The starting design is a 72-residue helical minibinder modelled against the small subunit of acetolactate synthase from Pseudomonadota. Structures and outcomes here are all computed, so every statement about binding is a prediction from a modelled interface, not a measurement.

Target: MSDIIKKHVIAVLIDNEFGALARVVELFSARGYNIETLCVAPIASDKKISRITITTYGTDKTIELICKLLQRIVPVHTSAELTSSYGYIERELALVQIVGDNKLVDNAKKALGNIRCELVDQEEDSWVFEIIGNSNEIENAIKTLENYGLATVSRTGIAAGFRGKKRLY

Starting binder: GRVRELLTDREYAYLRRLYDALKAIGFSPDQIANILGNERFNIRRAYGLGSDDPAADYRRSQAIAERFVAEQ

This is the structural model for those sequences.
């Protein structure tokens, strides 16, 4: 247990109903806790249950409290911190638009190095790339592209899961 | 606003509540619109309120969410 402020990733399993996500976000905003990223999606085709993935910065004690408070929300089935000593898997997708000629784009791709990057649309001087990585890789890529005609960025927020056999549900 | 006419009372109250919470966290208008649109689409389908054209349902929810955010 530590007083150090660091990144934490929390997963929440919740009924997909009016009011549910807002109650989760309100828990953070009302108490002054930050949300760095928020990703929400149904876990099955019937769309009745959603998984929320939240990244936040705080102390271990703060995140322990957040997880306890989340579990008291009626539509919440479970919540867990993924950033335990056992590790976790983290991925984020970003769509980035670059405006420039072929030479600028070639230089941008060289500057990005070996990050997973795929051209998904191109028209005239507009280029849209799909970039996949963890939060740091996405942030570094965006920072790099600021020097290469970056026009728009659309980030999904992170998806995250336990490594190994551990399961949220 | 005009978007109010496109929403049930329950939907409007929820989008309002979620918008306020996300804005308080510091999310951008584009981030908020995307979340609201996905929420409306997914919840309506979970309640059995979707049509036989889910792509059109999705586009409508996103358009409503964008308009909702723009009117704030």
């Amino acid at each position: 247990m530590s007083d150090i402020i660091k990144k934490h990733v929390i997963a929440v399993l919740i009924d997909n109903e009016f009011g549910a996500l807002a109650r989760v976000v309100e828990l953070f905003s009302a108490r002054g806790y930050n949300i760095e990223t928020l990703c929400v999606a149904p876990i099955a085709s019937d769309k009745k249950i959603s998984r929320i993935t939240i990244t936040t910065y705080g102390t271990d004690k703060t995140i322990e409290l957040i997880c306890k408070l989340l579990q008291r929300i009626v539509p919440v089935h479970t919540s867990a911190e993924l950033t335990s000593s056992y590790g976790y898997i983290e991925r984020e997708l970003a769509l980035v638009q670059i405006v420039g000629d072929n030479k600028l784009v070639d230089n941008a791709k060289k500057a990005l190095g070996n990050i997973r990057c795929e051209l998904v649309d191109q028209e005239e001087d507009s280029w849209v790339f799909e970039i996949i990585g963890n939060s740091n890789e996405i942030e570094n890529a965006i920072k790099t592209l600021e020097n290469y005609g970056l026009a728009t960025v659309s980030r999904t927020g992170i998806a995250a899961g336990f490594r190994g056999k551990k399961r949220l549900y | 606003g005009r978007v109010r006419e496109l929403l049930t009372d329950r939907e409007y109250a929820y989008l309002r509540r979620l918008y306020d919470a996300l804005k308080a966290i510091g999310f951008s208008p584009d981030q908020i619109a995307n979340i609201l649109g996905n929420e409306r689409f997914n919840i309506r389908r979970a309640y059995g309120l979707g049509s036989d054209d889910p792509a059109a349902d999705y586009r409508r929810s996103q358009a409503i969410a964008e308009r909702f955010v723009a009117e704030q």

The binder meets the target with its second and third helices and the loop between them. Binder Arg10, Glu11, Tyr14, Ile43 and Tyr47 gather around the target's Phe18, a loop residue. Binder Leu18, Ala21 and Leu22 lie along a nonpolar stripe of the adjoining target helix, made of Leu21, Ala22 and Val25, while binder Arg17 forms a salt bridge with target Glu26. Further along, binder Ile25 and Phe27 cover target Phe28, Ser29, Ile35 and Leu38. The third helix also reaches target Pro42 and Lys47. Each round alters the incumbent, the best design so far, and is judged against it.

Round 1 makes the substitution E11V in the binder's second helix, and it scores below the starting design. Valine rests against target Phe18 just as glutamate does, so the contacts do not explain the loss. A nonpolar side chain might seem suited to an aromatic neighbour, but valine branches close to the backbone and is generally less comfortable in a helix.

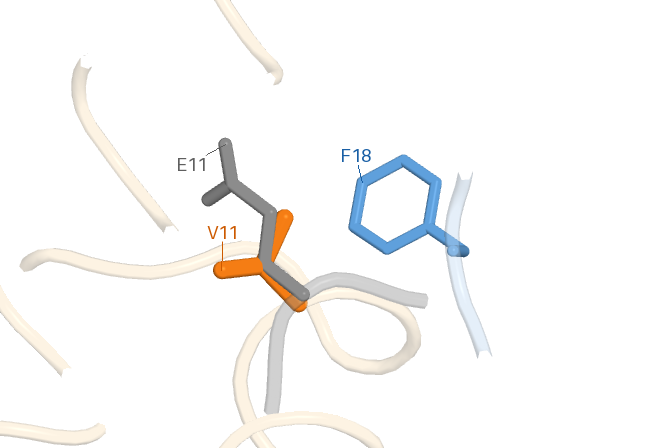
E11V beside target Phe18, with the old side chain gray, the new one orange and target residues blue. Throughout, dashed lines are the polar contacts of just the one model drawn; a bond that most other predictions lack is treated as absent in the text.

Round 2 combines L18F and R45I, and the modelled interaction gets weaker. Binder Phe18 keeps the leucine's contacts with target Leu21 and Ala22 and adds Val25, while Ile45 stays against target Lys47, now joined by binder Phe41. However, binder Tyr14 leaves target Ala22 and binder Ile43 leaves Asn16. The larger ring may displace its neighbours, though this pair cannot show which substitution is responsible.

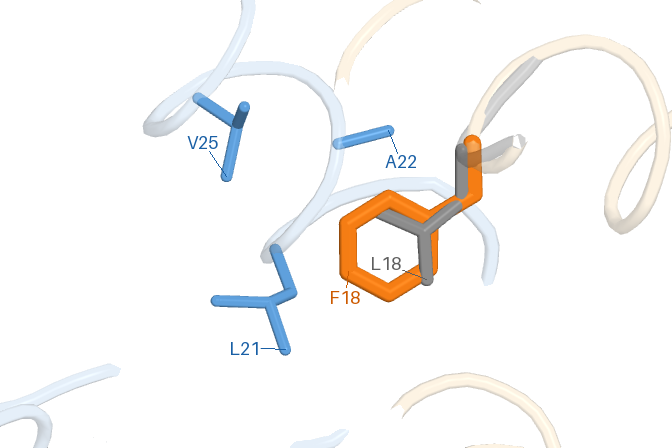
L18F with target Leu21, Ala22 and Val25.

Round 3 tries F27L in the binder's loop, which the calculation disfavors. Phenylalanine spans target Ile35 and Leu38, whereas leucine only grazes Ile35 and Glu36. Binder Ile35 picks up target Leu38 and binder Ile25 reaches target Val25, but Tyr14 loses target Ala22, Tyr47 loses Glu17, and binder Arg45 comes near the like charge of target Lys47. In this setting, the smaller side chain appears to cover the nonpolar patch less well.

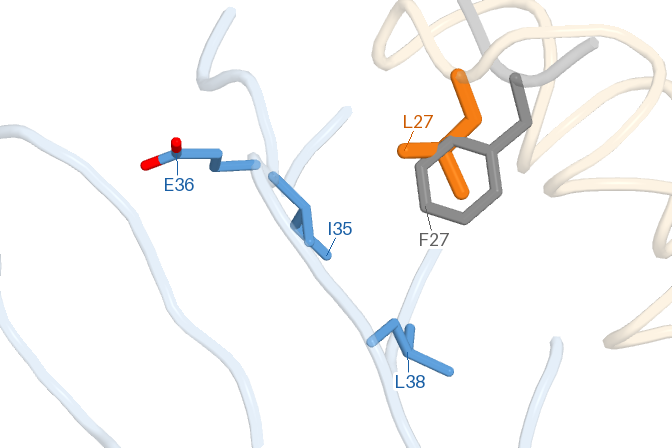
F27L with target Ile35, Glu36 and Leu38.

In round 4, A21V scores below the incumbent. The binder's alanine sits against target Val25 from the middle of the second helix. Valine adds a contact with target Glu26, but binder Ile25, one turn away, loses target Phe28. The extra bulk probably holds the two helices slightly apart, trading a nonpolar contact for a less suitable one with an acidic residue.

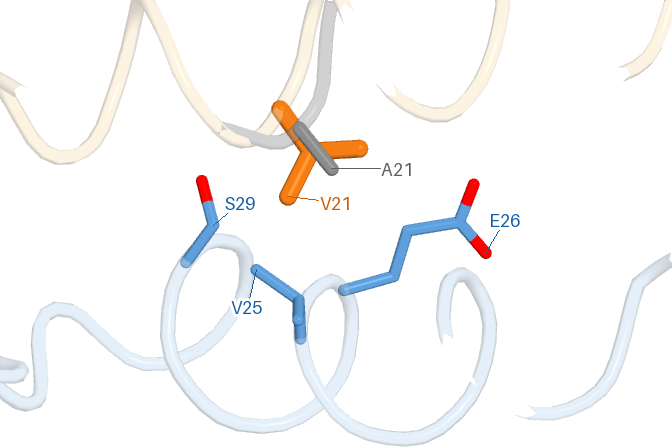
A21V with target Val25, Glu26 and Ser29.

Round 5 brings R45Q to the third helix, and the modelled interaction gets stronger. Both side chains lie against target Lys47, and the only other change is that binder Tyr47 slips off target Glu17. The likely benefit is electrostatic: glutamine remains long and polar without setting a positive charge beside a lysine. R45Q is carried forward.

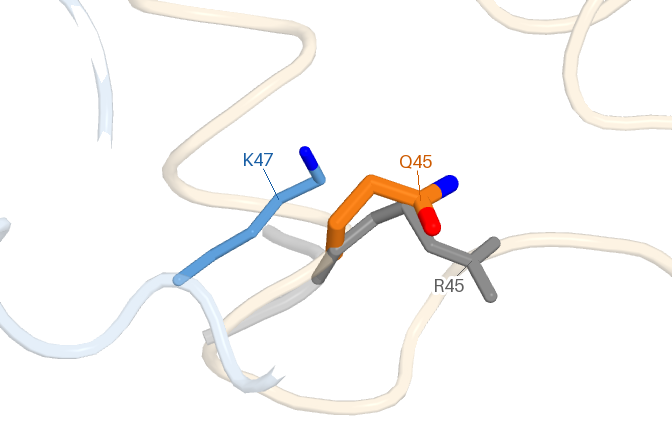
R45Q beside target Lys47.

Round 6 tests F27I, and the result scores below the new incumbent. Isoleucine finds no lasting contact with the target, giving up both Ile35 and Leu38. Binder Ile25 shifts from target Phe28 to Val25, Tyr47 comes off target Phe18, and Asn42 gains target Lys47. Isoleucine is nonpolar too, so the shortfall seems to be one of reach and shape.

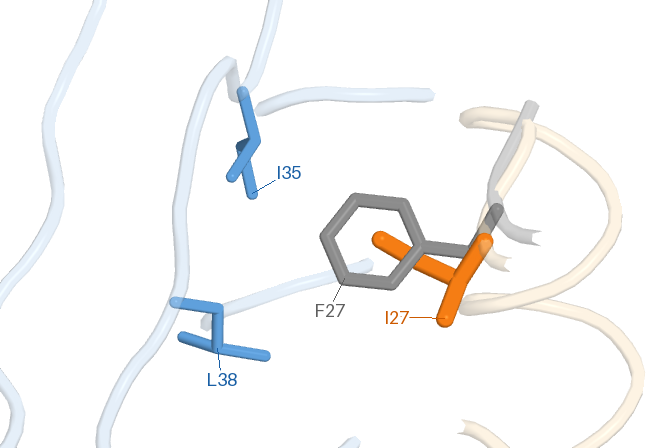
F27I with target Ile35 and Leu38.

Round 7 pairs L22E with E39I and is strongly disfavored by the calculation. In the incumbent, binder Leu22 touches target Val25 and binder Glu39 touches target Leu21. The variant cannot be placed on the target reliably, so there are no new contacts to read. Burying a carboxylate against the nonpolar stripe is a plausible cause, but the two substitutions are not separated.

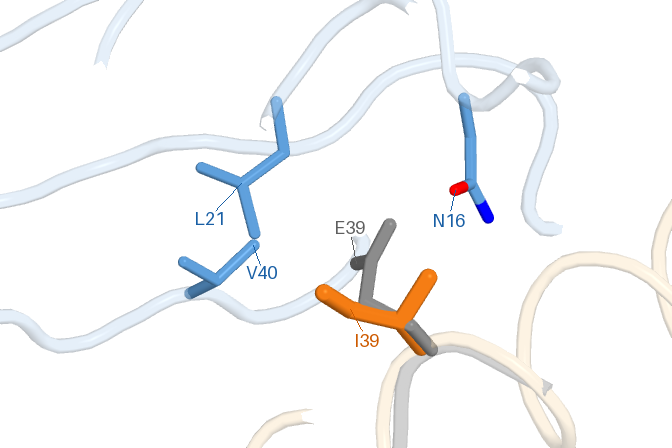
E39I, with the variant laid onto the earlier design's pose, near target Asn16, Leu21 and Val40.

With I43L, round 8 scores above the incumbent. Leucine meets the same target loop residues as isoleucine, namely Asn16, Glu17 and Phe18, and binder Tyr14 gains a hydrogen bond to the backbone of target Ala22. Moving the branch point away from the backbone may suit the third helix and let the side chains around target Phe18 settle better. The incumbent now carries R45Q and I43L.

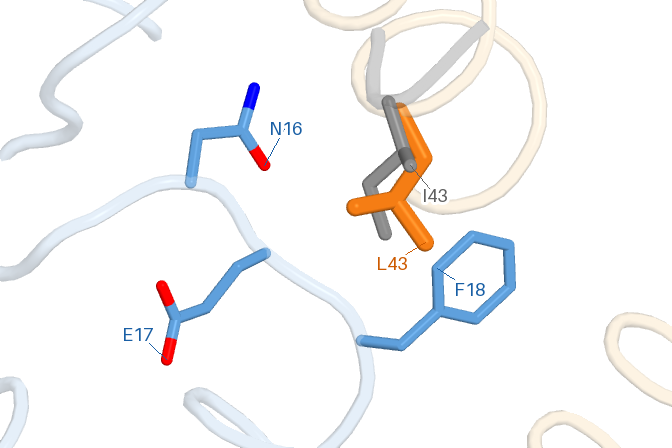
I43L with target Asn16, Glu17 and Phe18.

Round 9 introduces R10E and N38Q, and the modelled interaction weakens. Binder position 10 still touches target Phe18, and position 38 has no persistent target contact in either form. What disappears is the hydrogen bond from binder Tyr14 to target Ala22. Arginine generally pairs better with an aromatic face than glutamate does, which may matter, although neither substitution is tested alone.

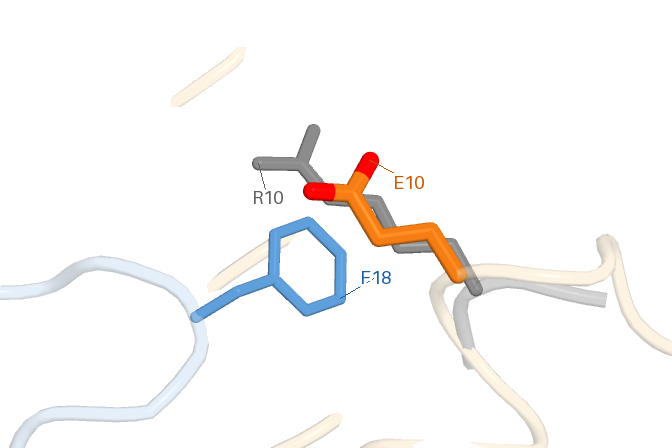
R10E beside target Phe18.

Round 10 makes L18F by itself, and it scores far below the incumbent. The ring again adds target Val25 to Leu21 and Ala22, while binder Phe27 loses target Leu38. As in round 2, a gain at this position comes with a loss elsewhere. The inference is that leucine already fills the space, and a larger side chain disturbs how the binder sits.

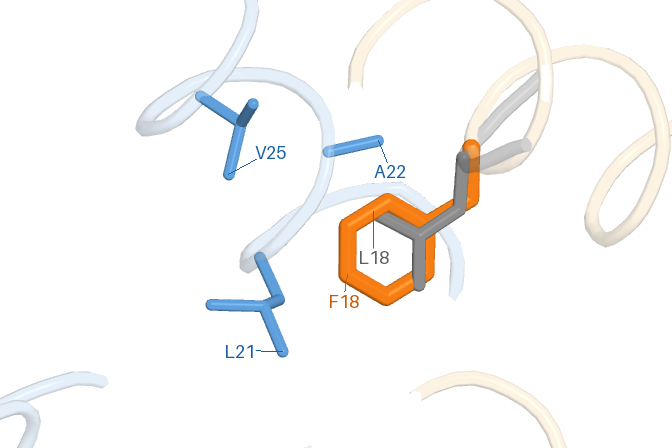
L18F among target Leu21, Ala22 and Val25.

The substitution in round 11 is Y47R, which is disfavored. Arginine keeps the tyrosine's contact with target Phe18 and forms no salt bridge with nearby target Glu17. The contacts alone do not account for the outcome, though a rigid ring may be a better partner for phenylalanine than a flexible, charged chain.

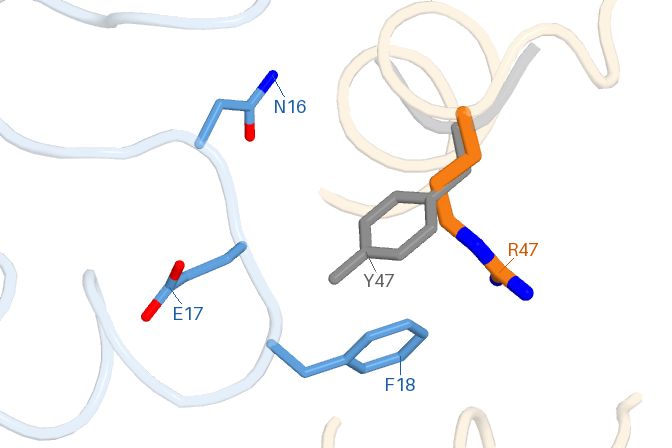
Y47R with target Asn16, Glu17 and Phe18.

Round 12 joins L15F to F27L, and the pair scores below the incumbent. Binder position 15 has no regular contact with the target before or after. Leu27 again merely brushes target Ile35 and Glu36 and loses Leu38. Binder Ile25 gains target Val25 and a backbone-to-backbone hydrogen bond with target Ile35, but the design still falls short. The pattern resembles round 3, although an effect of Phe15 within the binder cannot be excluded.

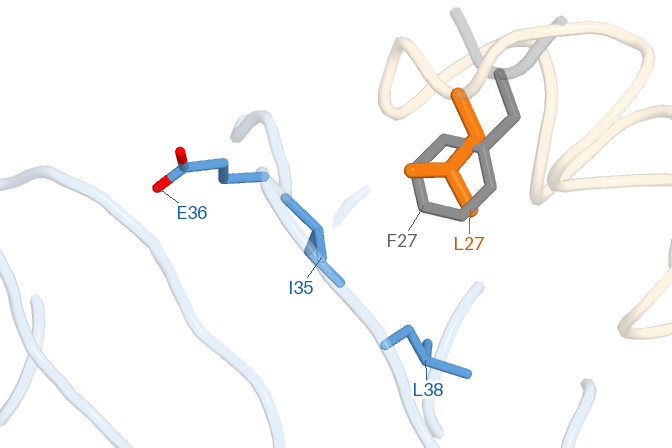
F27L near target Ile35, Glu36 and Leu38.

In round 13, A24S leaves the modelled interaction essentially unchanged. Alanine and serine each make only glancing contact with target Ser29, and the added hydroxyl finds no hydrogen bond across the interface. The position appears peripheral, and the incumbent keeps its alanine.

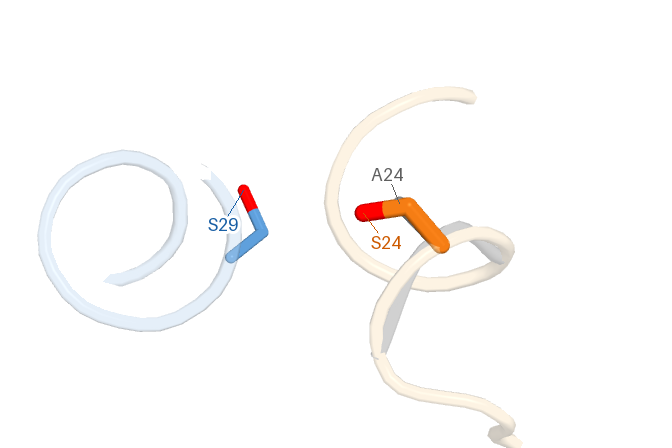
A24S beside target Ser29.

Round 14 tries E11I, and the modelled interaction gets much weaker. Isoleucine stays against target Phe18, and binder Leu7 now touches that ring too, so no lost contact explains the drop. Together with round 1, this suggests that adding branched, nonpolar bulk here does not make up for whatever glutamate provides.

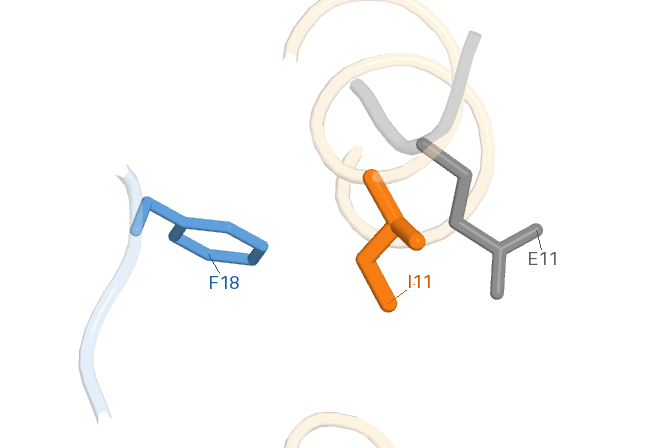
E11I beside target Phe18.

Round 15 repeats F27I, now with Leu43 present, and it scores far below the incumbent. Isoleucine just reaches target Ile35 and misses Leu38, and binder Ile25 once more exchanges target Phe28 for Val25. The agreement with round 6 suggests that isoleucine fits this loop position poorly and unsettles the adjacent packing.

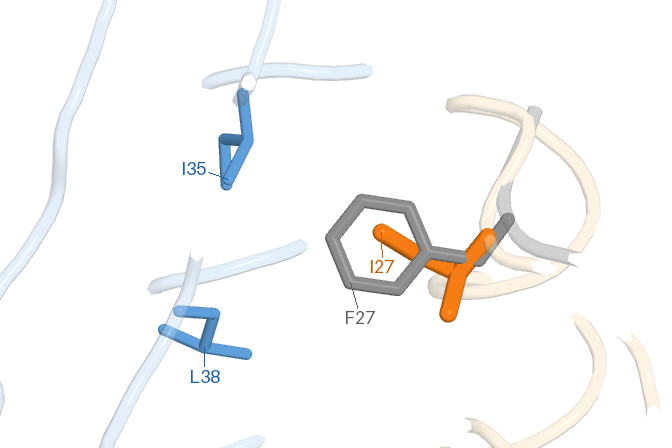
F27I near target Ile35 and Leu38.

Round 16 combines R17M and E39D, which the calculation heavily disfavors. No dependable bound arrangement emerges. In the incumbent, binder Arg17 lies over target Ala22 and pairs with Glu26, despite the nearby positive charge of target Arg23. Methionine cannot form that salt bridge, and aspartate offers a shorter chain than Glu39 to lay against target Leu21. Either or both could be responsible.

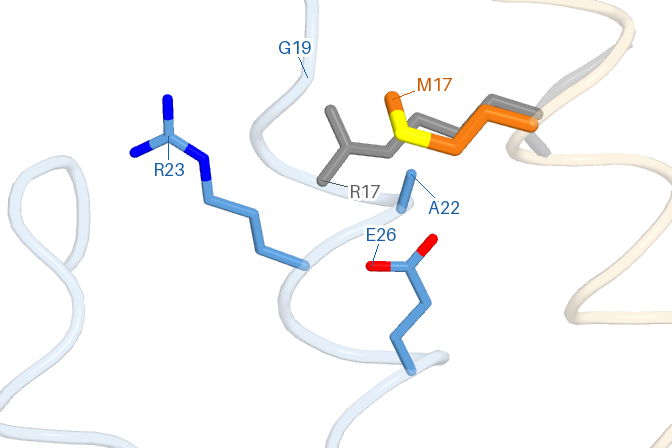
R17M with target Gly19, Ala22, Arg23 and Glu26.

In round 17, E11Q scores far below the incumbent. Glutamine has nearly the shape of glutamate and keeps the contact with target Phe18, so branching cannot be the whole story at this position. All three replacements remove a negative charge. That charge may support the binder's own structure or its wider electrostatics, but the interface contacts do not show how.

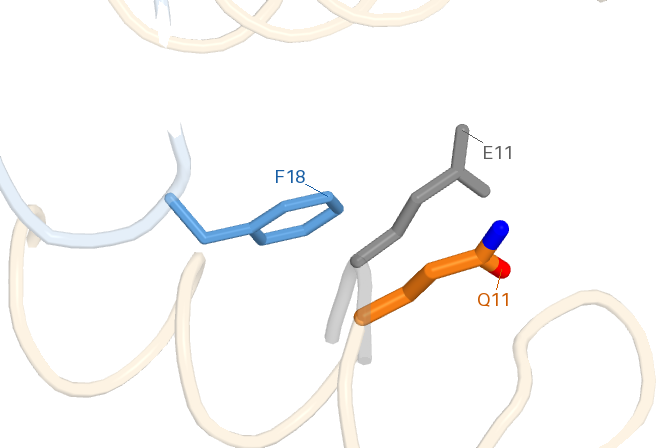
E11Q beside target Phe18.

Round 18 pairs I25V with F27L, and the modelled interaction gets stronger. Binder Val25 keeps target Phe28, Ser29 and Ile35, adds target Val25 and Asn34, and makes a backbone-to-backbone hydrogen bond with target Ile35. Leu27 no longer reaches target Leu38 but now sits properly against Ile35, and binder Gln31 hydrogen-bonds to the backbone of target Glu36. Trimming both side chains may let this end of the binder approach the target's strand more closely. F27L scores lower in both rounds where Ile25 remains, which suggests that it depends on the valine, but I25V is never tested alone. Both substitutions are kept.

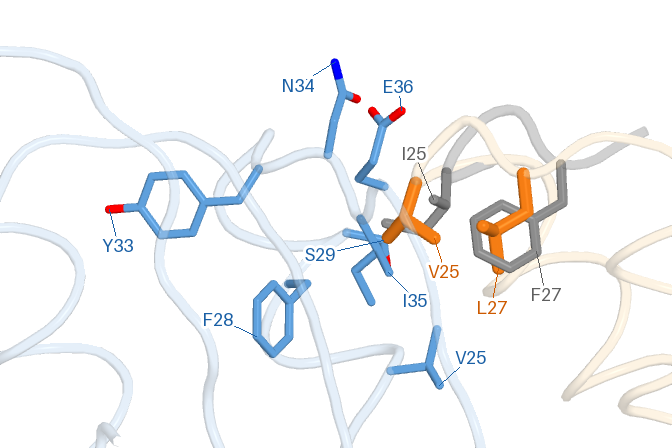
I25V and F27L with target Val25, Phe28, Ser29, Tyr33, Asn34, Ile35 and Glu36.

The best design overall carries I25V, F27L, I43L and R45Q. It scores far above the starting design, and its interface is predicted with confidence.

Final binder: GRVRELLTDREYAYLRRLYDALKAVGLSPDQIANILGNERFNLRQAYGLGSDDPAADYRRSQAIAERFVAEQ

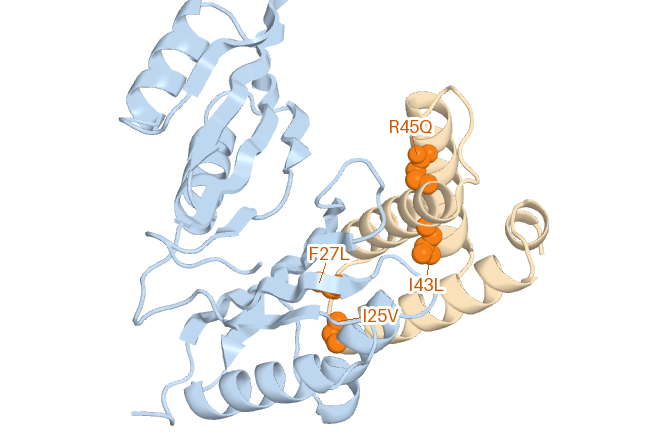
The whole final complex, with the target pale blue, the binder pale orange and the side chains that differ from the start shown as orange spheres.

The predictions favor a binder that encloses target Phe18 and fits closely along target Leu21, Ala22 and Val25. Around the ring, they favor glutamate at binder position 11, leucine at 43 and tyrosine at 47, with Tyr14 hydrogen-bonded to the backbone of target Ala22. Along the helix, they favor nonpolar side chains of modest size, leucine at 18 and alanine at 21, since larger ones add contacts yet score lower. Binder Arg10, Arg17, Leu22 and Glu39 are worth retaining, though the evidence comes only from paired substitutions.

Beside target Lys47, neutral glutamine is favored over arginine at binder position 45. Near target Ile35, positions 25 and 27 are best chosen together: the calculation prefers phenylalanine at 27 while Ile25 is present, but valine with leucine scores higher still, with backbone hydrogen bonds to target Ile35 and Glu36. The predictions argue against isoleucine at 27, against removing the charge at 11, and against crowding the central stripe.